# Fitting a minibinder to a bacterial DNA repair methyltransferase

A protein surface that mixes nonpolar patches with long, positively charged side chains poses a double problem. A binder must cover the patches while supplying partners for the charges and polar groups it shields from water. Such a site lies on the bacterial methylated-DNA--protein-cysteine methyltransferase, the target here for an 84-residue helical minibinder.

Target sequence: MPKWTCVPLGSRLVLFVEAEGEVLRRAWFAKREDDTPPGWQAEDRDDALPVLVEARRQLREYVAGRLRHFTVPFRLDGTAFQQQVWQQLTEIPCGEVRSYASVAQAIGRPKAVRAVGAANGSNPLPVFVPCHRVIGSDGSLTGFSGGLEVKRALLALEGAPVQQGLPLGEE

Starting binder sequence: MKREIDRAALAVVEDVDSPESRRLARRLVRRARRYRRRLRGRGAEAAAIRARLARLTERIERAQGDEDAMLDALQDLFDLVDAQ

Here is the predicted structure of the unmutated complex.
């Protein structure tokens, strides 16, 4: 039975996180804690589920700048190509960025840049699987499921060499 | 149209010869032709965009069964649409 929690990442940014059993499955950006994601049920909230307790702890440490690598286990459903892309995203260190073309080359599919972009955008577990670390070859952010302001804020938090955006929130 | 290009690219990387890939490519050609017809004549720039769209739709049709050619054409179509 899927369970979820949420954690503020800033004054106007909340991350909703869903787990099934002992693994994370989905995350969703919202502006407020009462903006429960579409289709997520209030009765399925479980702030005490151990994997979700650990996810919240790591997210708080990440926002504070003390954690740069997530270790909470996850399992994502997707095609073999999507899985290759998402696995490659986890290889991008905090504070670094890659182009979509670079990711395509890294998975051995240099012609599949558009498909990499599509797989990156369908990432069900943003932040933990760092789709925000992939940008255009010209340095443009190009898009993000949480919006470009969130993408900029995450990259700024990580100290990545990109255009300044609004911070995730100052604590 | 960008979401349709994305869906086609994902289908193509799995199997360019699949019925899904062929269906999505045909749908994209129809959408690109409709988009081309809706671009009103506004001088040389609009005419150039319409000509590029016509050439791209022909490339997609010729690229059936050829993964690399299809992915190249889909990328170029995405870049054209994204620039608008």
């Amino acid at each position: 039975m899927p369970k979820w929690t949420c954690v503020p990442l800033g004054s106007r940014l909340v991350l909703f996180v869903e787990a099934e059993g002992e693994v994370l499955r989905r995350a969703w950006f919202a502006k407020r804690e009462d903006d429960t994601p579409p289709g997520w049920q209030a009765e399925d909230r479980d702030d005490a589920l151990p994997v979700l307790v650990e996810a919240r702890r790591q997210l708080r440490e990440y926002v504070a700048g003390r954690l740069r690598h997530f270790t909470v286990p996850f399992r994502l459903d997707g095609t073999a190509f999507q899985q290759q892309v998402w696995q490659q995203l986890t290889e991008i260190p905090c504070g670094e960025v890659r182009s979509y073309a670079s990711v395509a080359q890294a998975i051995g599919r240099p012609k599949a840049v558009r498909a990499v972009g599509a797989a990156n955008g369908s990432n069900p577990l943003p932040v933990f699987v760092p789709c925000h670390r992939v940008i255009g070859s010209d340095g443009s952010l190009t898009g993000f499921s949480g919006g470009l302001e969130v993408k900029r804020a995450l990259l700024a938090l990580e100290g990545a060499p990109v255009q300044q955006g609004l911070p995730l929130g100052e604590e | 149209m960008k979401r349709e290009i994305d869906r086609a690219a994902l289908a193509v990387v799995e199997d360019v010869d699949s019925p899904e890939s062929r269906r999505l490519a045909r749908r994209l050609v129809r959408r690109a032709r409709r988009y081309r017809r809706r671009l009103r004549g506004r001088g040389a720039e609009a005419a150039a965009i319409r000509a590029r769209l016509a050439r791209l739709t022909e490339r997609i049709e010729r690229a059936q069964g050829d993964e690399d050619a299809m992915l190249d054409a889909l990328q170029d179509l995405f870049d054209l649409v994204d620039a608008q």

Every structure and binding outcome described here is computed, and none has been measured.

The binder meets the target with two helices. Helix 1 lies against the target's Thr79, Phe81 and a helical stretch carrying Arg114, Ala115, Ala118 and Ala119. Helix 4 faces Arg114 and the target loop holding Arg109, Lys111 and Ala112. Each variant carries one binder mutation and is compared with the baseline, the best design up to that point.

## Helix 4 and the basic residues

D68E leaves predicted binding about the same. The binder's Asp68 packs against the target's Lys111, and glutamate does likewise, so the extra methylene brings no new interaction. The baseline keeps aspartate.

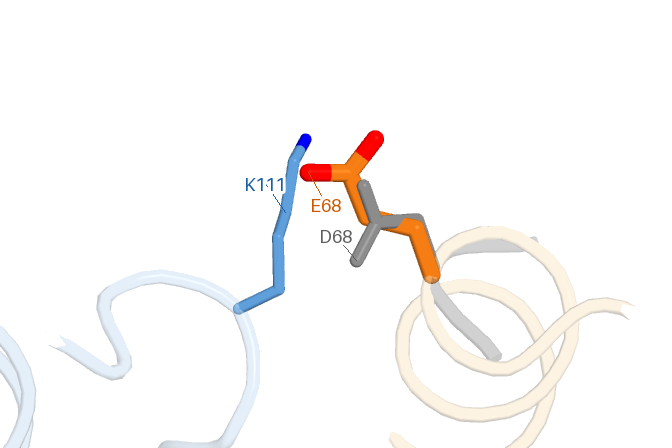
D68E beside the target's Lys111, with the old side chain in gray, the new one in orange and the target in blue. In every panel, a dashed line is a polar contact in that particular model; some don't hold up in repeat predictions, and the text doesn't count them.

F78W is predicted to strengthen binding. Both rings rest against the target's Arg114, and in the variant the binder's Gln75 also packs on that arginine. Tryptophan's broader, electron-rich face probably makes a better partner for the long cationic side chain. This variant becomes the baseline.

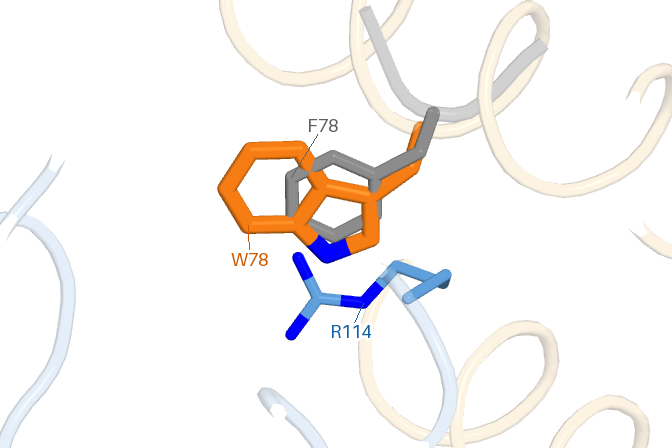
F78W and the target's Arg114.

## Polar contacts on both helices

With E14Y, predicted binding is much weaker. The binder's Glu14, on helix 1, hydrogen-bonds to the target's Thr79 and the backbone of Phe81, whereas tyrosine only packs on Thr79. Hydrogen bonds also disappear between the binder's Val13 backbone and the target's Arg109, and between the binder's Gln75 and the target's Arg114 backbone. The ring may therefore shift the whole fit, and the mutation is dropped.

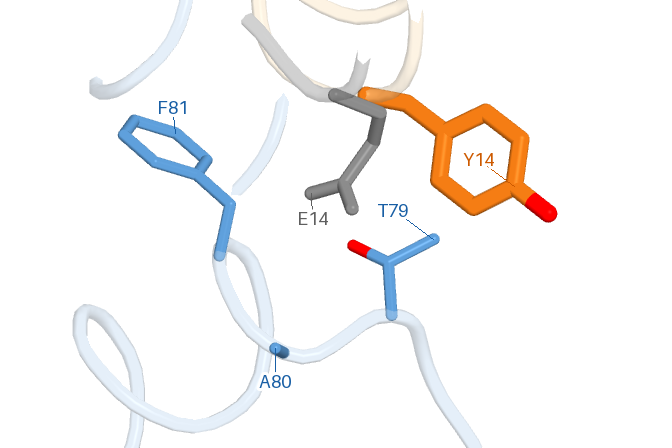
E14Y with target residues Thr79, Ala80 and Phe81.

Q75N is predicted to improve binding. On helix 4, glutamine packs on the target's Arg114 and hydrogen-bonds to its backbone. Asparagine gives up the packing but bonds to the backbones of both Lys111 and Arg114. Main-chain groups have little freedom to move, and the shorter amide seems better placed to meet them. Asn75 joins Trp78 in the baseline.

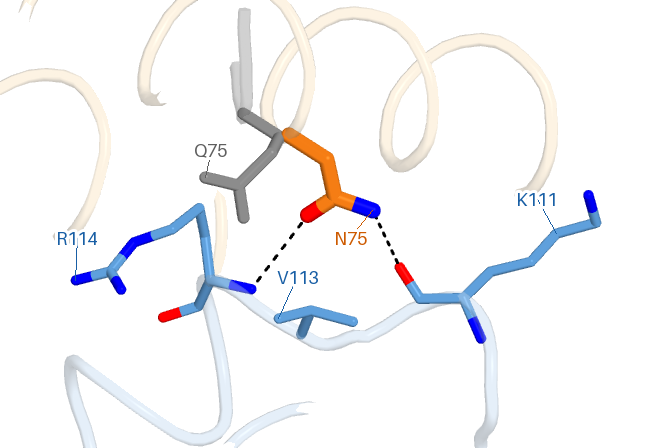
Q75N with target residues Lys111, Val113 and Arg114.

E14W is predicted to impair binding severely. The baseline glutamate packs on and hydrogen-bonds to the target's Thr79, but the tryptophan variant yields no reliable model of the complex. As with tyrosine, a bulky ring seems a poor substitute for the carboxylate, and Glu14 stays.

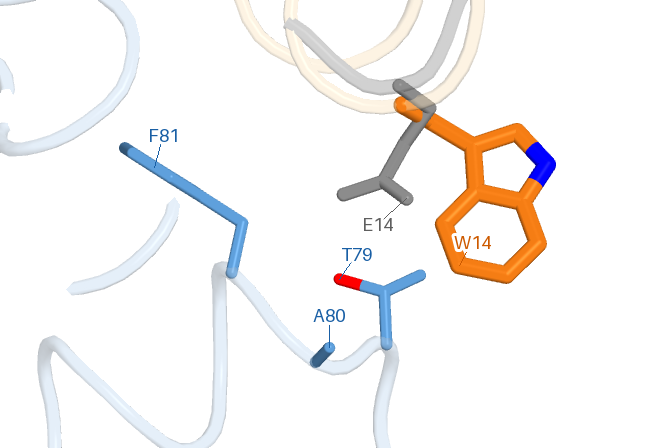
E14W near target residues Thr79, Ala80 and Phe81.

## Around the target's Phe81 and Arg109

For V13W, predicted binding is far weaker. The binder's Val13 sits against the target's Phe81 and Ala115 while its backbone hydrogen-bonds to Arg109. With tryptophan, the binder cannot be placed with confidence, plausibly because the indole needs more room than this spot offers. Valine is retained.

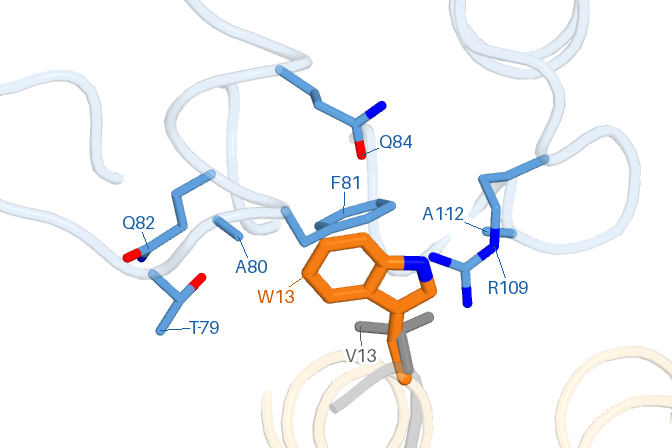
V13W, laid onto the baseline's pose, with target residues including Thr79, Phe81, Arg109 and Ala112.

V13E is predicted to weaken binding sharply. Glutamate still packs on the target's Phe81 and Ala115, and it forms a salt bridge with Arg109 in place of the backbone hydrogen bond. The new ion pair probably cannot repay the cost of stripping water from a charge beside nonpolar groups. The baseline is unchanged.

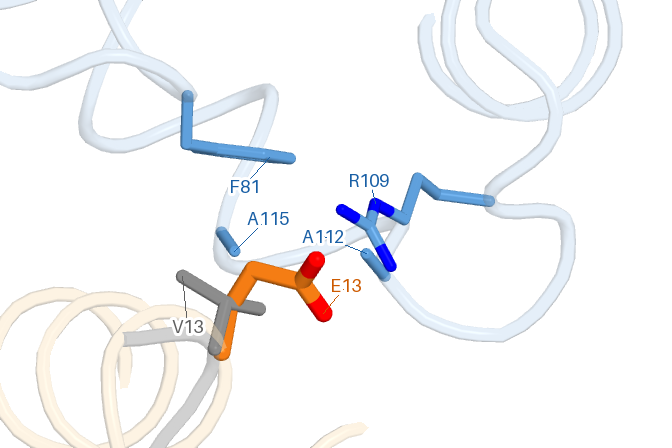
E67F is the label of no residue here; the view shows V13E with target residues Phe81, Arg109, Ala112 and Ala115.

E67F makes predicted binding much weaker. The binder's Glu67, on helix 4, forms a salt bridge with the target's Arg109, which phenylalanine scarcely reaches. An aromatic ring can suit an arginine, but here it appears to remove a useful charge pair without supplying any packing in return. Glu67 is kept.

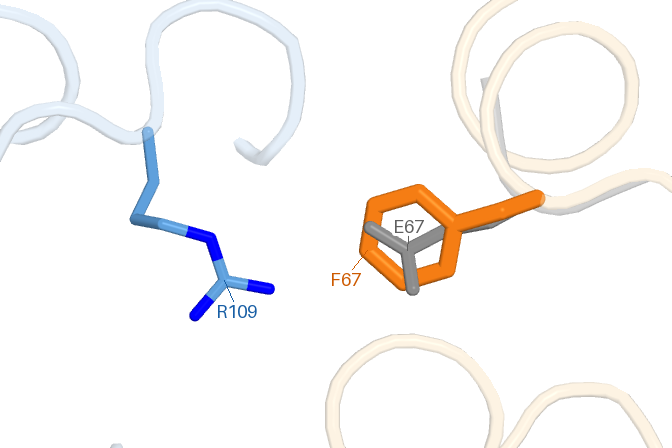
E67F and the target's Arg109.

V13A has no appreciable effect on predicted binding. Alanine loses the contact with the target's Ala115 but preserves the packing on Phe81 and the backbone hydrogen bond to Arg109. A small nonpolar group is apparently enough here, although with nothing gained, valine remains.

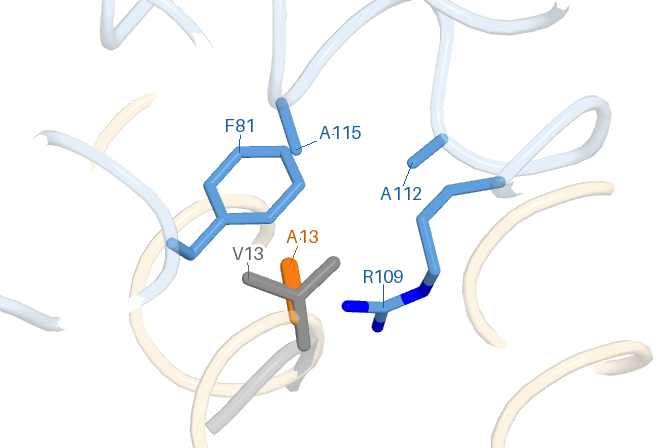
V13A with target residues Phe81, Arg109, Ala112 and Ala115.

## The margins of the interface

L74G is predicted to impair binding. The binder's Leu74 only grazes the target's Arg114, as does glycine, so direct contact does not explain the result. Elsewhere, the binder's Val13 and Asn75 lose their hydrogen bonds to Arg109 and the Arg114 backbone, respectively. Its Ile5 now packs on Arg114, and its Asp82 approaches the like charge of the target's Asp138. Glycine may loosen helix 4 and disturb the pose. Leucine stays.

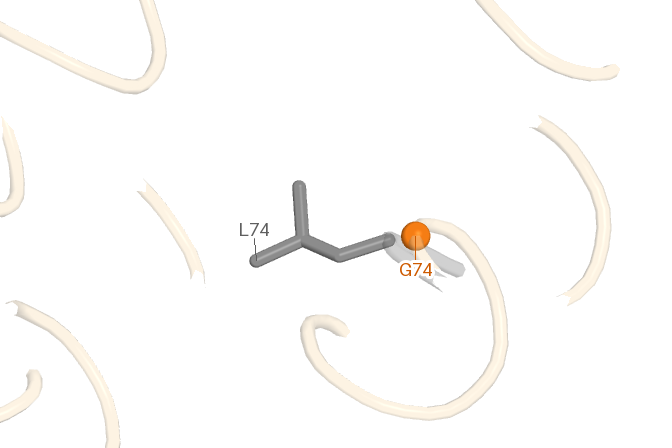
L74G, with no target residue near enough to be drawn.

With E14Q, predicted binding is far weaker. Glutamine packs on the target's Thr79 but no longer hydrogen-bonds to it, and the bond from the binder's Val13 backbone to Arg109 is also lost. Because glutamine is almost the same size as glutamate, bulk alone cannot explain the results at this position. The carboxylate itself seems to matter, and the baseline keeps it.

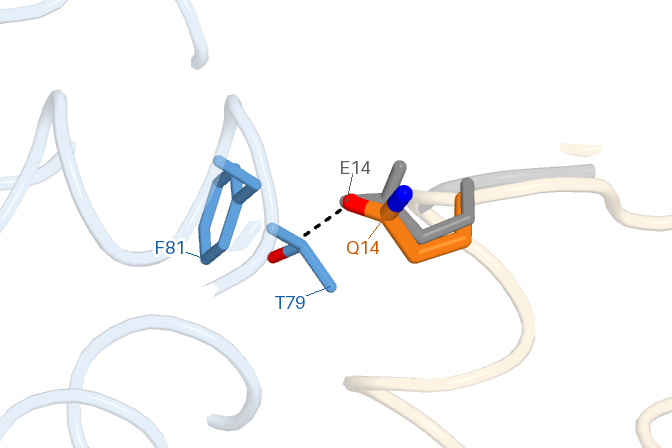
E14Q with target residues Thr79 and Phe81.

## Helix 1 against the target's helices

V13Y is predicted to weaken binding greatly. Where valine fits against the target's Phe81 and Ala115, tyrosine gives no dependable bound structure. Together with the tryptophan and alanine variants, this suggests a space that accepts small side chains and excludes large rings. The mutation is set aside.

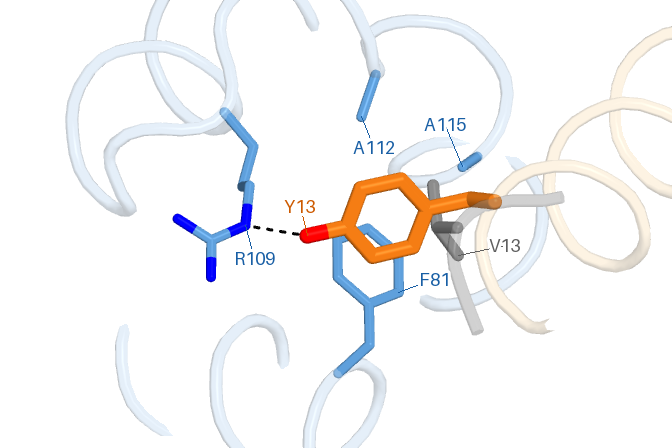
V13Y with target residues Phe81, Arg109, Ala112 and Ala115.

Predicted binding is essentially unchanged by D6E. The binder's Asp6 forms a salt bridge with the target's Arg114 and packs on Ala118, while glutamate keeps only the packing. This particular ion pair may contribute little, at least while an acidic residue remains nearby. Asp6 stays in the baseline.

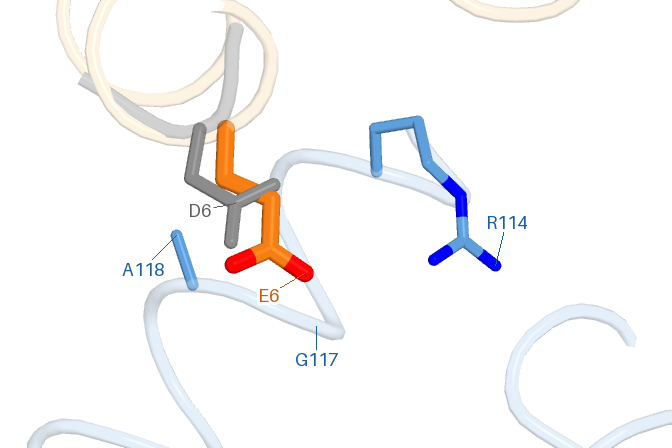
D6E with target residues Arg114, Gly117 and Ala118.

## Along the target's Arg114 and Lys111

W78L is predicted to impair binding heavily. Leucine still packs on the target's Arg114, but the binder's Asn75 loses its hydrogen bond to that residue's backbone. Since tryptophan also outperforms phenylalanine, the position seems to reward a broad aromatic face more than nonpolar character alone. Trp78 is retained.

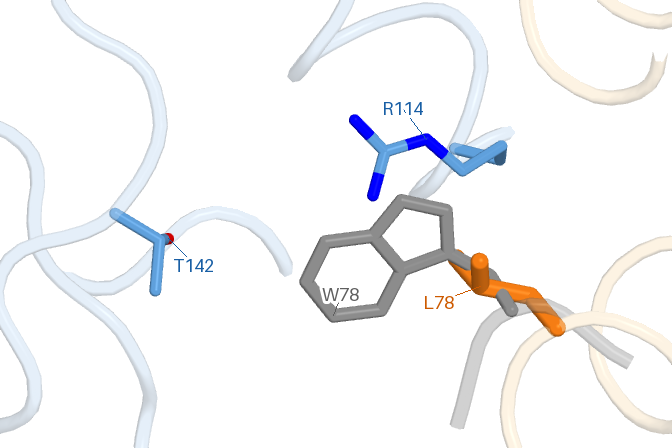
W78L with target residues Arg114 and Thr142.

D72W leaves predicted binding roughly level. The binder's Asp72 packs on the target's Lys111 and forms a salt bridge with it. Tryptophan keeps only the packing, but the binder's Asp68 gains a salt bridge to the same lysine, which may offset the loss. The mutation is not carried forward.

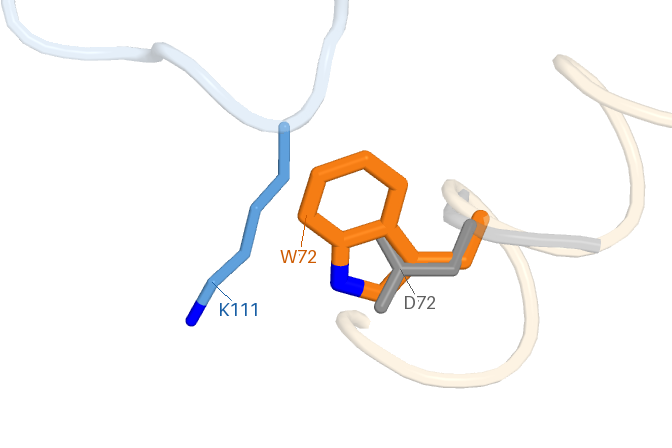
D72W and the target's Lys111.

With D72E, predicted binding is stronger. Glutamate makes the same packing contact and salt bridge with the target's Lys111 as aspartate, so the contacts alone do not account for the gain. Its longer reach may ease the geometry of the pair, and glutamate is generally more favorable within a helix. Glu72 enters the baseline.

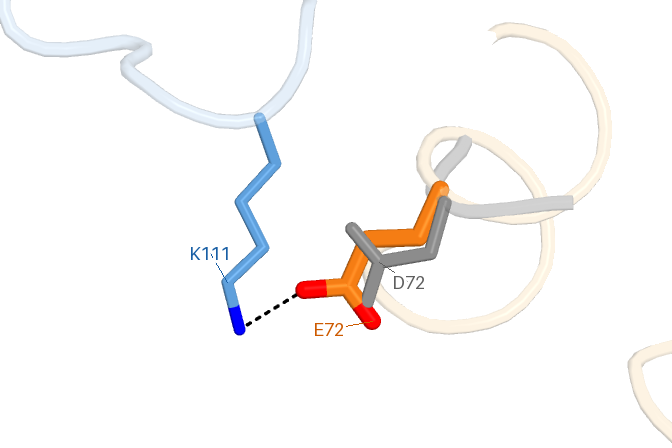
D72E and the target's Lys111.

D6Y is predicted to weaken binding. Tyrosine packs on the target's Arg114, Gly117 and Ala118, but gives up aspartate's salt bridge to Arg114. Glutamate loses that bridge without penalty, so the likelier cause is the loss of negative charge or the ring's bulk. Aspartate is kept.

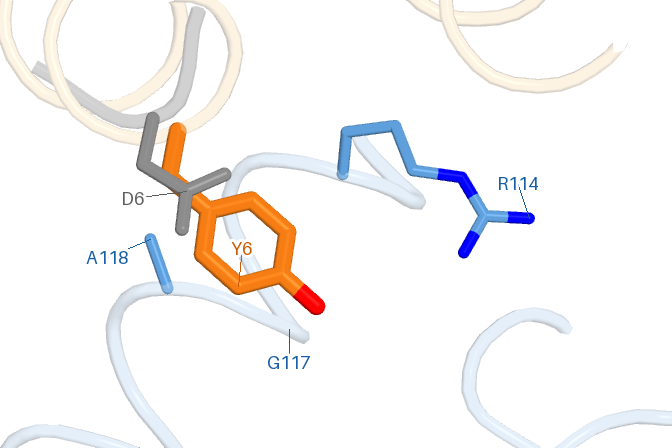
D6Y with target residues Arg114, Gly117 and Ala118.

## What the target asks of a binder

The best design combines F78W, Q75N and D72E. Its interface is modelled with confidence, and its predicted binding is much stronger than that of the starting design.

Final binder sequence: MKREIDRAALAVVEDVDSPESRRLARRLVRRARRYRRRLRGRGAEAAAIRARLARLTERIERAQGDEDAMLEALNDLWDLVDAQ

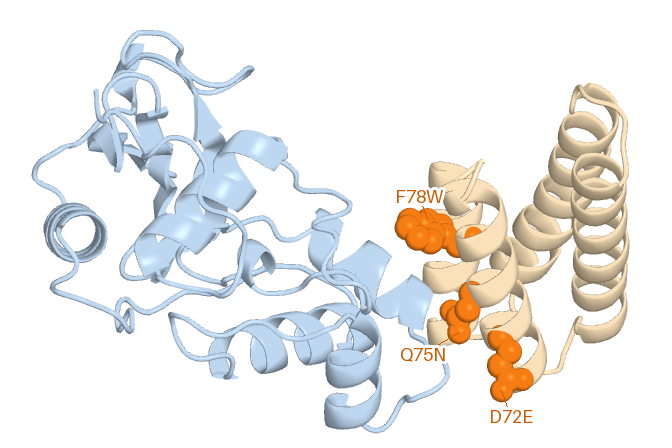
The final complex, with the target in pale blue, the binder in pale orange and the side chains that differ from the start as orange spheres.

On helix 1, the predictions favor glutamate at position 14 to hydrogen-bond with the target's Thr79, a small nonpolar residue at 13 against Phe81, and an acidic residue at 6 near Arg114. The binder's Ala9 and Leu10, like Leu71 on helix 4, provide modelled packing but are not tested by mutation.

On helix 4, the predictions favor glutamate at 67 for the target's Arg109 and at 72 for Lys111, with either acidic residue at 68. They prefer asparagine at 75, which reaches the backbone of Lys111 and Arg114, and tryptophan at 78 against the Arg114 side chain.

The choices predicted to weaken binding are the large rings tried at binder positions 6, 13, 14 and 67, a negative charge at 13, a neutral amide at 14, glycine at 74 and leucine at 78. Overall, the models favor a compact nonpolar patch bordered by well-placed acids, with a broad aromatic ring where it can lie against the target's Arg114.